# Designing a minibinder for an Arthrobacter transferase

The target is a 4'-phosphopantetheinyl transferase family protein, or possibly one domain of it, from an unclassified Arthrobacter.

Target sequence: MALSLSRAGGWTLLAAVVDAAPETRLGIDIEDPSRTGFDGFDALALAPAERLALRDLTADLLPAARARLWARKEAWLKMTGEGLRTAPSSVDVLECAGLRDLGPAETGLPAHLAAAVALSGPGQDAGSGGSGSS

Starting minibinder: MRRERLRGKLFIIILRPKPDEIEVRIFLEDEDEELSYSEKRSDVLEIISQLMKTMSERERERLKKALKKELLRQGWAEEEDEIEFIIEEED

Predicted starting complex, target first:
Amino acid sequence: MALSLSRAGGWTLLAAVVDAAPETRLGIDIEDPSRTGFDGFDALALAPAERLALRDLTADLLPAARARLWARKEAWLKMTGEGLRTAPSSVDVLECAGLRDLGPAETGLPAHLAAAVALSGPGQDAGSGGSGSS
Amino acid sequence: MRRERLRGKLFIIILRPKPDEIEVRIFLEDEDEELSYSEKRSDVLEIISQLMKTMSERERERLKKALKKELLRQGWAEEEDEIEFIIEEED
């Protein structure tokens, strides 16, 4: 059984995969956007395509959008087990297979919190592609 | 192995800051989401117990241990023996 836990804003997410294959990996993350957005975050944490995706957003939407991208990235990195051996800005989480947003409409979470879950099985690609080298 | 597909059910337990409510979701890797919602502590424990019926005994014990610890931390109970998961074996 794979388990992952994350806490933010007083909320707790506990994810599990029951009857999983031995190689199954799982990551879940929840983030409070009121606490993201320090100087240099985008360059440290976000891939070039992810930063482009933020470009058209108004300032009032940026904290939520950053938190969403960071939640996806943290869930992904937990799932791969690499931690920070891979620079977060070198991984593009806009279109990763097995990575899903946990949106407020589907979950009942407060709209200001961002959450994501990443799930993979044996032989899944853990970090290639998508890094914006076009 | 005969087929290379994820076999397990993904489920996510959502614990609110005030422990009177819980939301449980079951996500399959590429399928629809199911939403279950309860506002009462007894309904929450019942929902979790129903999910545990689909698990092996070892998986149940690991999950019970993690949940009891978190529920105590959240103040759902003051003592561990106030938290029981009733999982009846059905023949």
């Amino acid at each position: 059984m794979a388990l992952s836990l994350s806490r933010a804003g007083g909320w707790t997410l506990l994810a599990a995969v029951v009857d999983a294959a031995p190689e199954t990996r799982l990551g879940i993350d929840i983030e409070d956007p009121s606490r993201t957005g320090f100087d240099g975050f985008d360059a440290l944490a976000l891939a070039p395509a992810e930063r482009l995706a933020l470009r058209d957003l108004t300032a009032d939407l940026l904290p939520a959008a950053r938190a969403r991208l960071w939640a996806r990235k943290e869930a992904w990195l937990k799932m791969t087990g690499e931690g920070l051996r891979t620079a977060p800005s070198s991984v593009d989480v806009l279109e990763c297979a097995g990575l899903r947003d946990l949106g407020p409409a589907e979950t009942g979470l407060p709209a200001h919190l961002a959450a994501a879950v990443a799930l993979s099985g044996p032989g899944q690609d853990a970090g290639s592609g998508g890094s914006g080298s076009s | 192995m005969r087929r290379e597909r994820l076999r397990g059910k993904l489920f996510i337990i959502i614990l609110r800051p005030k422990p009177d409510e819980i939301e449980v979701r079951i996500f399959l890797e590429d399928e629809d989401e199911e939403l279950s919602y309860s506002e009462k502590r007894s309904d929450v424990l019942e929902i979790i117990s129903q999910l545990m019926k689909t698990m092996s005994e070892r998986e149940r014990e690991r999950l019970k241990k993690a949940l009891k610890k978190e529920l105590l931390r959240q103040g759902w109970a003051e003592e561990e023996d106030e938290i029981e998961f009733i999982i009846e074996e059905e023949d």

Every structure and binding effect here is a computer prediction, not a measurement.

## The second helix

Q: What does Gln74→Asn do in the binder's second helix?

A: The modelled interaction gets much stronger, making this mutant the incumbent, the design to beat. Gln74 hydrogen-bonds to target Thr12, which the shorter Asn only grazes. Binder Glu70 also loses its hydrogen bond to that threonine, and binder Leu67 leaves target Leu14. These losses do not explain the gain.

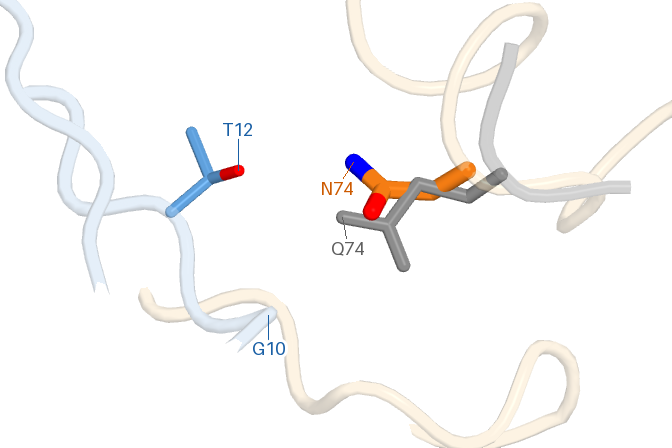
Gln74→Asn beside target Gly10 and Thr12, with the old side chain gray, the new one orange and target residues blue. Here and below, any dashes link polar atoms that lie close in one sampled model; a bond that most other predictions lack is treated as absent in the text.

Q: How does Ala66→Glu fare in the same helix?

A: It weakens the modelled interaction, so Ala stays. Ala66 lightly touches target Leu3 and Leu14, while Glu brushes Leu5 instead. A charge probably suits these greasy neighbors poorly, even though binder Glu70 regains its bond to target Thr12.

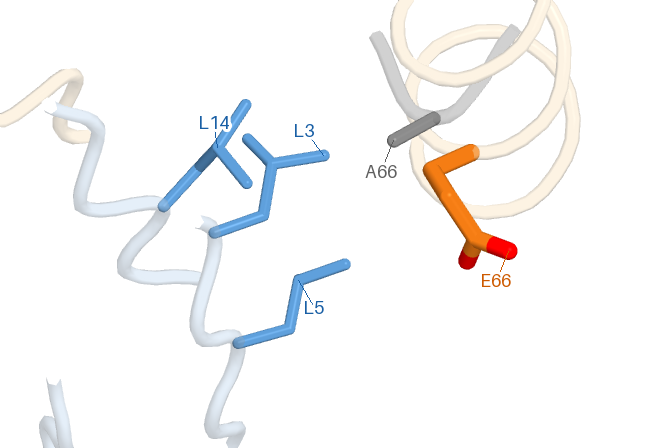
Ala66→Glu near target Leu3, Leu5 and Leu14.

## The first strand and nearby loops

Q: What follows from Ile13→Val in the binder's first strand?

A: The modelled interaction becomes far weaker, and the incumbent stands. Both residues form a backbone hydrogen bond with target Leu14, but only Ile also packs against it here. The missing methyl group may matter in this setting.

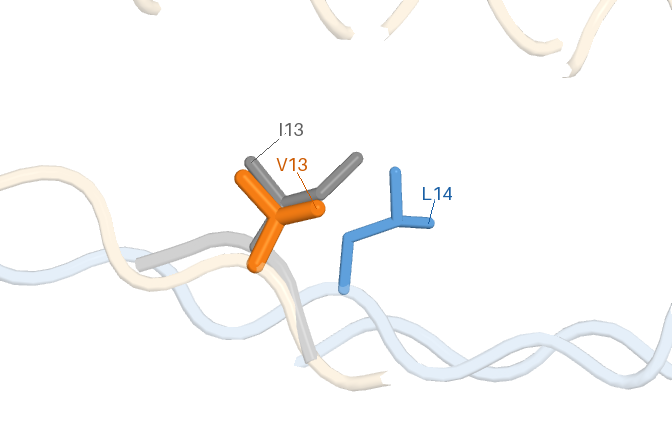
Ile13→Val beside target Leu14.

Q: And Met55→Ala, in a binder loop?

A: A much weaker modelled interaction rules this out. Met55 rests against target Val18, and with Ala the binder has no reliable placement. The long, nonpolar side chain plausibly helps anchor it.

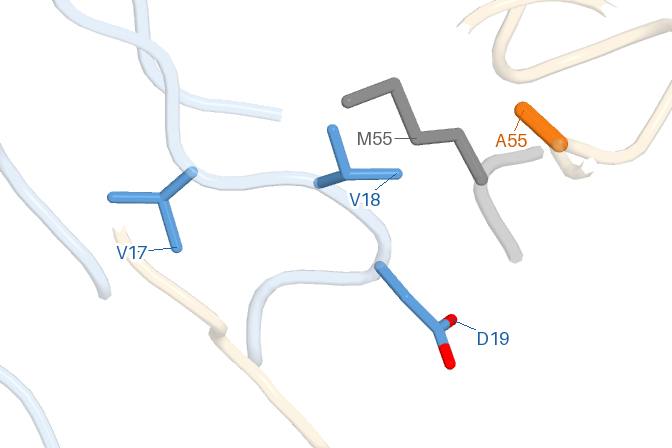
Met55→Ala near target Val17, Val18 and Asp19.

Q: What happens with Lys9→Leu, just before the first strand?

A: The modelled interaction weakens, and Lys is retained. Leu keeps the backbone hydrogen bond to target Val18 and adds packing there. However, binder Gly8 loses its own backbone bond to Val18, and binder Arg7 and Leu10 stop packing against target Asp19 and Val117, respectively. One new contact seems to cost the loop several others.

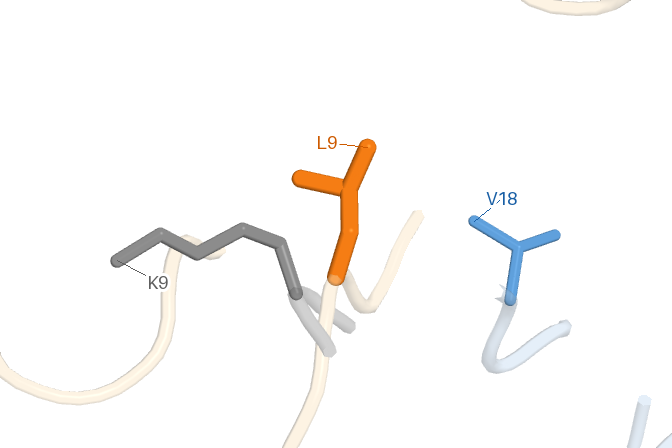
Lys9→Leu beside target Val18.

Q: Does Arg7→Lys in that binder loop make a difference?

A: The modelled interaction is essentially unchanged, so the incumbent remains. Lys still lies against target Asp19 but lacks Arg's salt bridge. That particular bridge appears dispensable when a long, positive side chain remains.

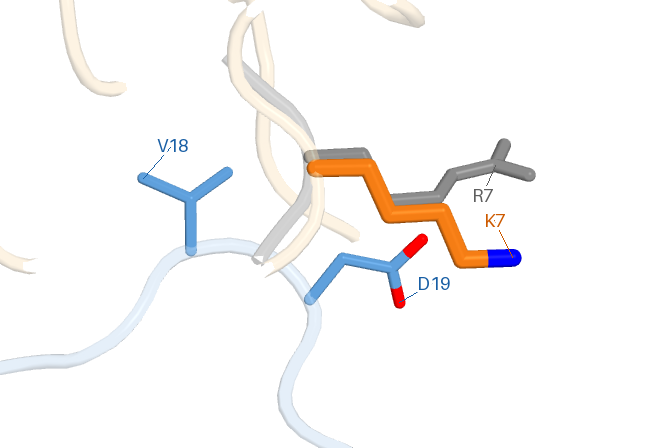
Arg7→Lys near target Val18 and Asp19.

Q: What about Phe11→Tyr and Arg25→Ser, in the binder's first and second strands?

A: Together they give a weaker modelled interaction, and neither is kept. Tyr preserves the backbone bond to target Ala16 and the packing on Val18, but no longer packs on Ala16. Ser gives up Arg25's contacts with target Glu106 and Thr107, including a hydrogen bond to the Glu106 backbone. Either replacement could be responsible.

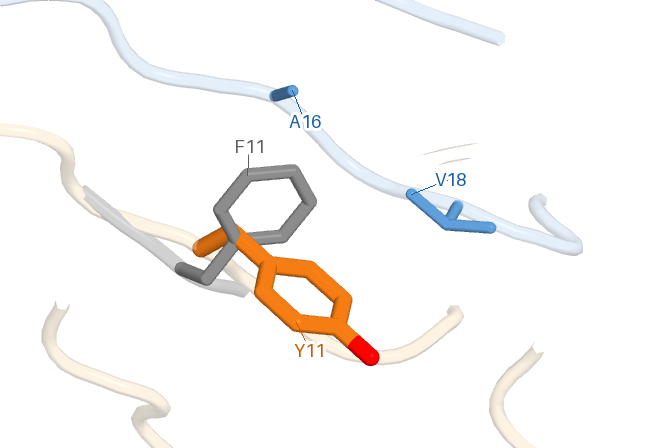
Phe11→Tyr beside target Ala16 and Val18.

Q: How do Leu10→Pro in the binder's loop and Thr54→Gly in its first helix fare together?

A: The modelled interaction gets stronger, and both enter the incumbent. Leu10 lies against target Leu26 and Val117, whereas Pro meets Leu119. Thr54 skims target Val18 and Asp19, and Gly only Val18. Elsewhere, binder Glu59 is no longer close to the like-charged Asp19, while binder Arg62 and Leu63 gain contacts with target Leu3 and Leu14. Less repulsion and extra packing may help, but neither replacement can be credited alone.

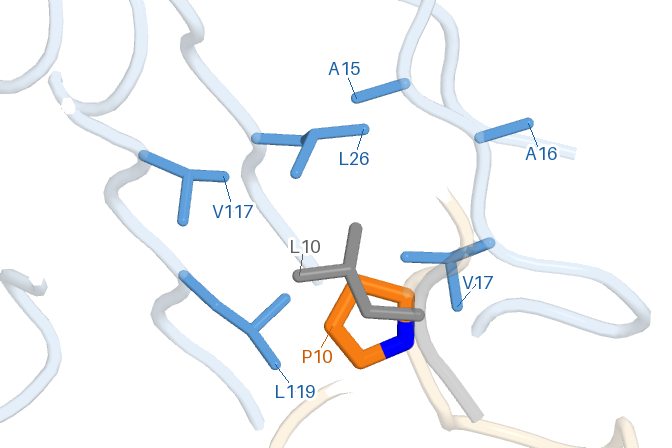
Leu10→Pro among target Val17, Leu26, Val117 and Leu119.

## Across the binder's strands

Q: What is the effect of Leu15→Glu in the first strand?

A: The modelled interaction weakens sharply, so Leu stays. Leu15 makes a backbone hydrogen bond with target Thr12 and packs against it, whereas the mutant has no dependable binding position. A charge may be hard to accommodate where the two strands pair.

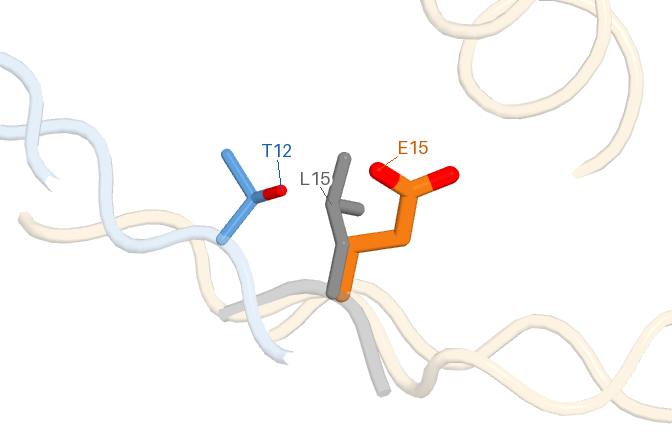
Leu15→Glu beside target Thr12.

Q: What if Ile13→Val is combined with Ile48→Thr, in the binder's fourth strand?

A: This pair strengthens the modelled interaction and is carried forward. Val13 keeps the backbone bond to target Leu14 and packs against it, which Ile13 had stopped doing. Position 48 has no lasting target contact either way, and binder Glu29 gains a salt bridge with target Arg100. Since Val alone did badly earlier, its effect probably depends on the surrounding sequence.

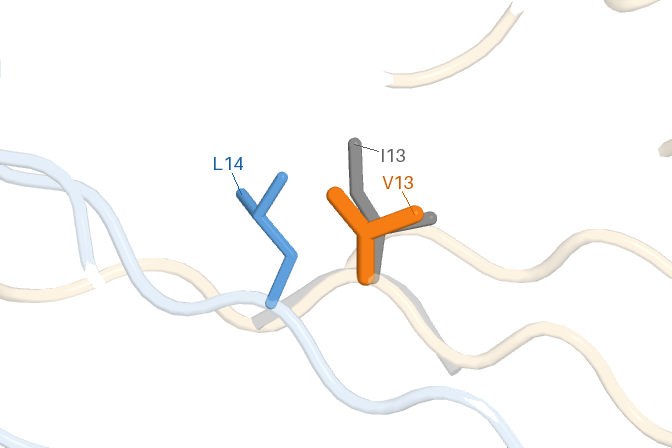
Ile13→Val next to target Leu14.

Q: What comes of Phe27→Leu in the second strand, with Leu51→Lys in the binder's first helix?

A: The result is a stronger modelled interaction and a new incumbent. Phe27 touches target Glu106, and Leu reaches Thr107 as well. Neither residue at position 51 holds a target contact. Binder Pro10 adds target Leu26 and Val117, and binder Ile12 regains Leu102, though binder positions 11 to 13 shed other packing. The fit may be better overall, but the two replacements' shares are unknown.

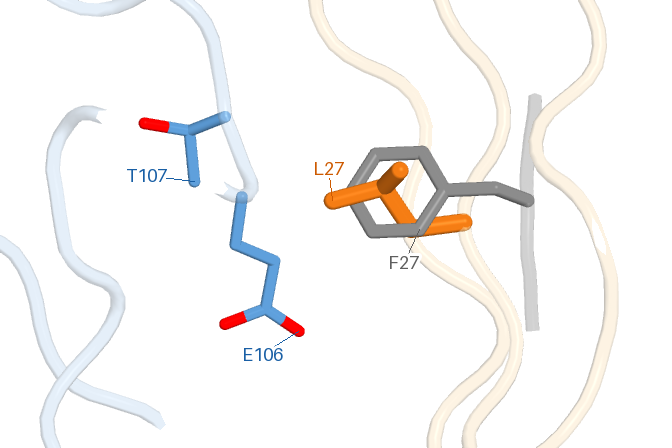
Phe27→Leu beside target Glu106 and Thr107.

## Charged side chains

Q: How does the binder respond to Glu70→Gln and Arg73→Glu in its second helix?

A: Its modelled interaction gets much weaker, and both replacements are dropped. In the incumbent, Glu70 forms a salt bridge with target Arg7, hydrogen-bonds to Thr12, and packs on Leu5 and Thr12. Arg73 sits against that same target arginine despite their like charges. The mutant cannot be placed with confidence. Losing Glu70's charge is a plausible cause, but it is not tested separately.

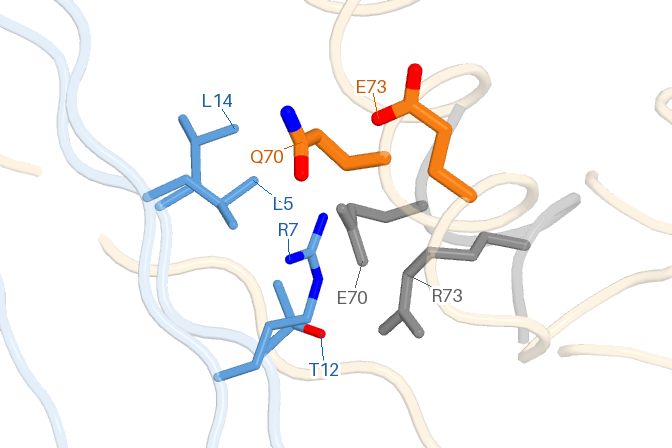
Glu70→Gln and Arg73→Glu, overlaid on the incumbent's pose near target Leu5, Arg7, Thr12 and Leu14.

Q: What does Arg7→Ile do in the binder's loop?

A: It greatly weakens the modelled interaction, so Arg remains. The packing and salt bridge with target Asp19 give way to an uncertain placement of the binder. Because Lys was tolerated earlier, the position seems to need length or positive charge more than that exact bridge.

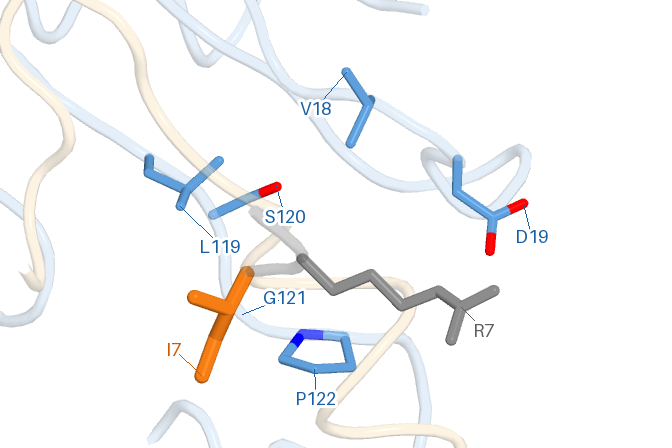
Arg7→Ile, overlaid on the incumbent's pose near target Val18, Asp19 and Leu119.

## The middle of the first strand

Q: What happens when Ile12→Leu swaps one isomer for another?

A: The modelled interaction is far weaker, and Ile is kept. Ile12 nestles against target Ile28 and Leu102, while Leu meets Ala15 instead. The binder shifts, and its Arg3 and Leu6 lose target Asp19 and Val18, respectively. With size and greasiness unchanged, branching shape is the likely issue.

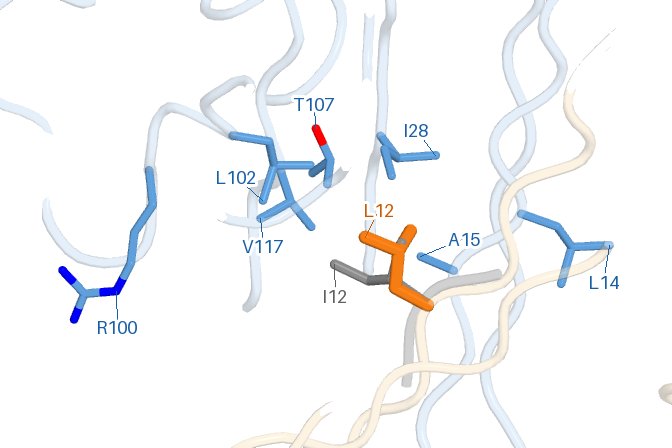
Ile12→Leu among target Ala15, Ile28, Leu102 and Val117.

Q: What about Val13→Ala together with Met55→Ala?

A: The incumbent stands, as the modelled interaction weakens greatly. Val13 normally bonds to the target Leu14 backbone and Met55 covers target Val18, but this mutant finds no convincing placement. Met55→Ala did the same alone, so little can be concluded about Ala13.

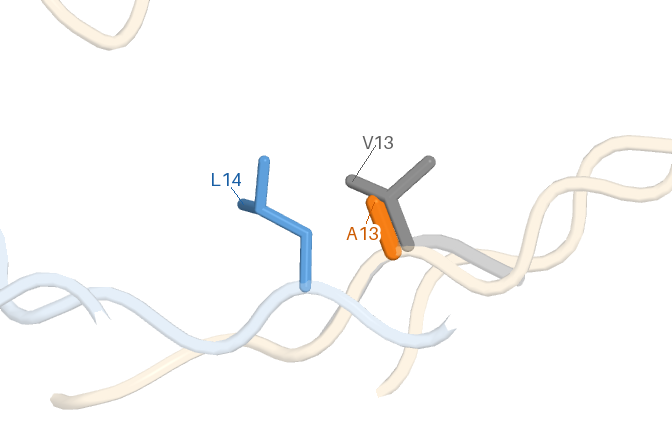
Val13→Ala beside target Leu14.

Q: What does Val13→Ile, restoring the starting residue, do?

A: The modelled interaction gets much weaker, so Val stays. The backbone bond to target Leu14 survives and binder Pro17 gains target Trp11, but binder Arg3 loses its salt bridge to Asp19 and Pro10 leaves Leu26. This single replacement shows that Val is preferred in this sequence, reversing the earlier preference. The local contacts do not explain the switch.

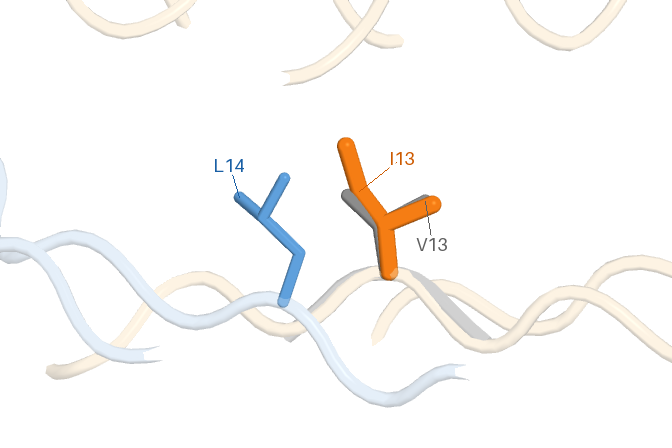
Val13→Ile beside target Leu14.

## What the target wants

The best design carries Leu10→Pro, Ile13→Val, Phe27→Leu, Ile48→Thr, Leu51→Lys, Thr54→Gly and Gln74→Asn. Its modelled interaction is much stronger than the starting design's, and its interface is confidently predicted.

Final minibinder: MRRERLRGKPFIVILRPKPDEIEVRILLEDEDEELSYSEKRSDVLEITSQKMKGMSERERERLKKALKKELLRNGWAEEEDEIEFIIEEED

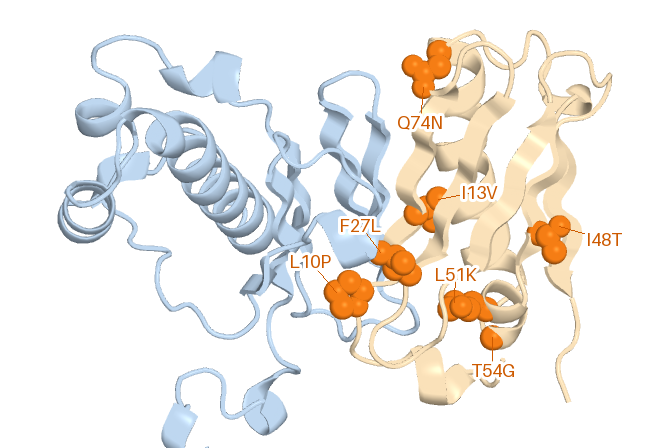
The final complex, with the target pale blue, the binder pale orange and side chains that differ from the start as orange spheres.

The predictions favor a binder strand paired with the target's, with backbone hydrogen bonds from binder positions 11, 13 and 15 to target Ala16, Leu14 and Thr12. Nonpolar side chains fill in around it: Ile12 against target Ile28 and Leu102, Pro10 against Leu26, Val117 and Leu119, Met55 against Val18, and Leu27 beside Glu106 and Thr107. The choice between Val and Ile at binder position 13 depends on the rest of the sequence.

At the edges, the models favor a long, positive residue at binder position 7 facing target Asp19, and Asn over Gln at 74. The best design also keeps Glu70 opposite target Arg7, and Arg25 beside target Thr107.

The predictions argue against Glu at binder positions 15 and 66, Leu at 9 and 12, Ile at 7 and Ala at 55. They also disfavor the pairs Gln70 with Glu73 and Tyr11 with Ser25.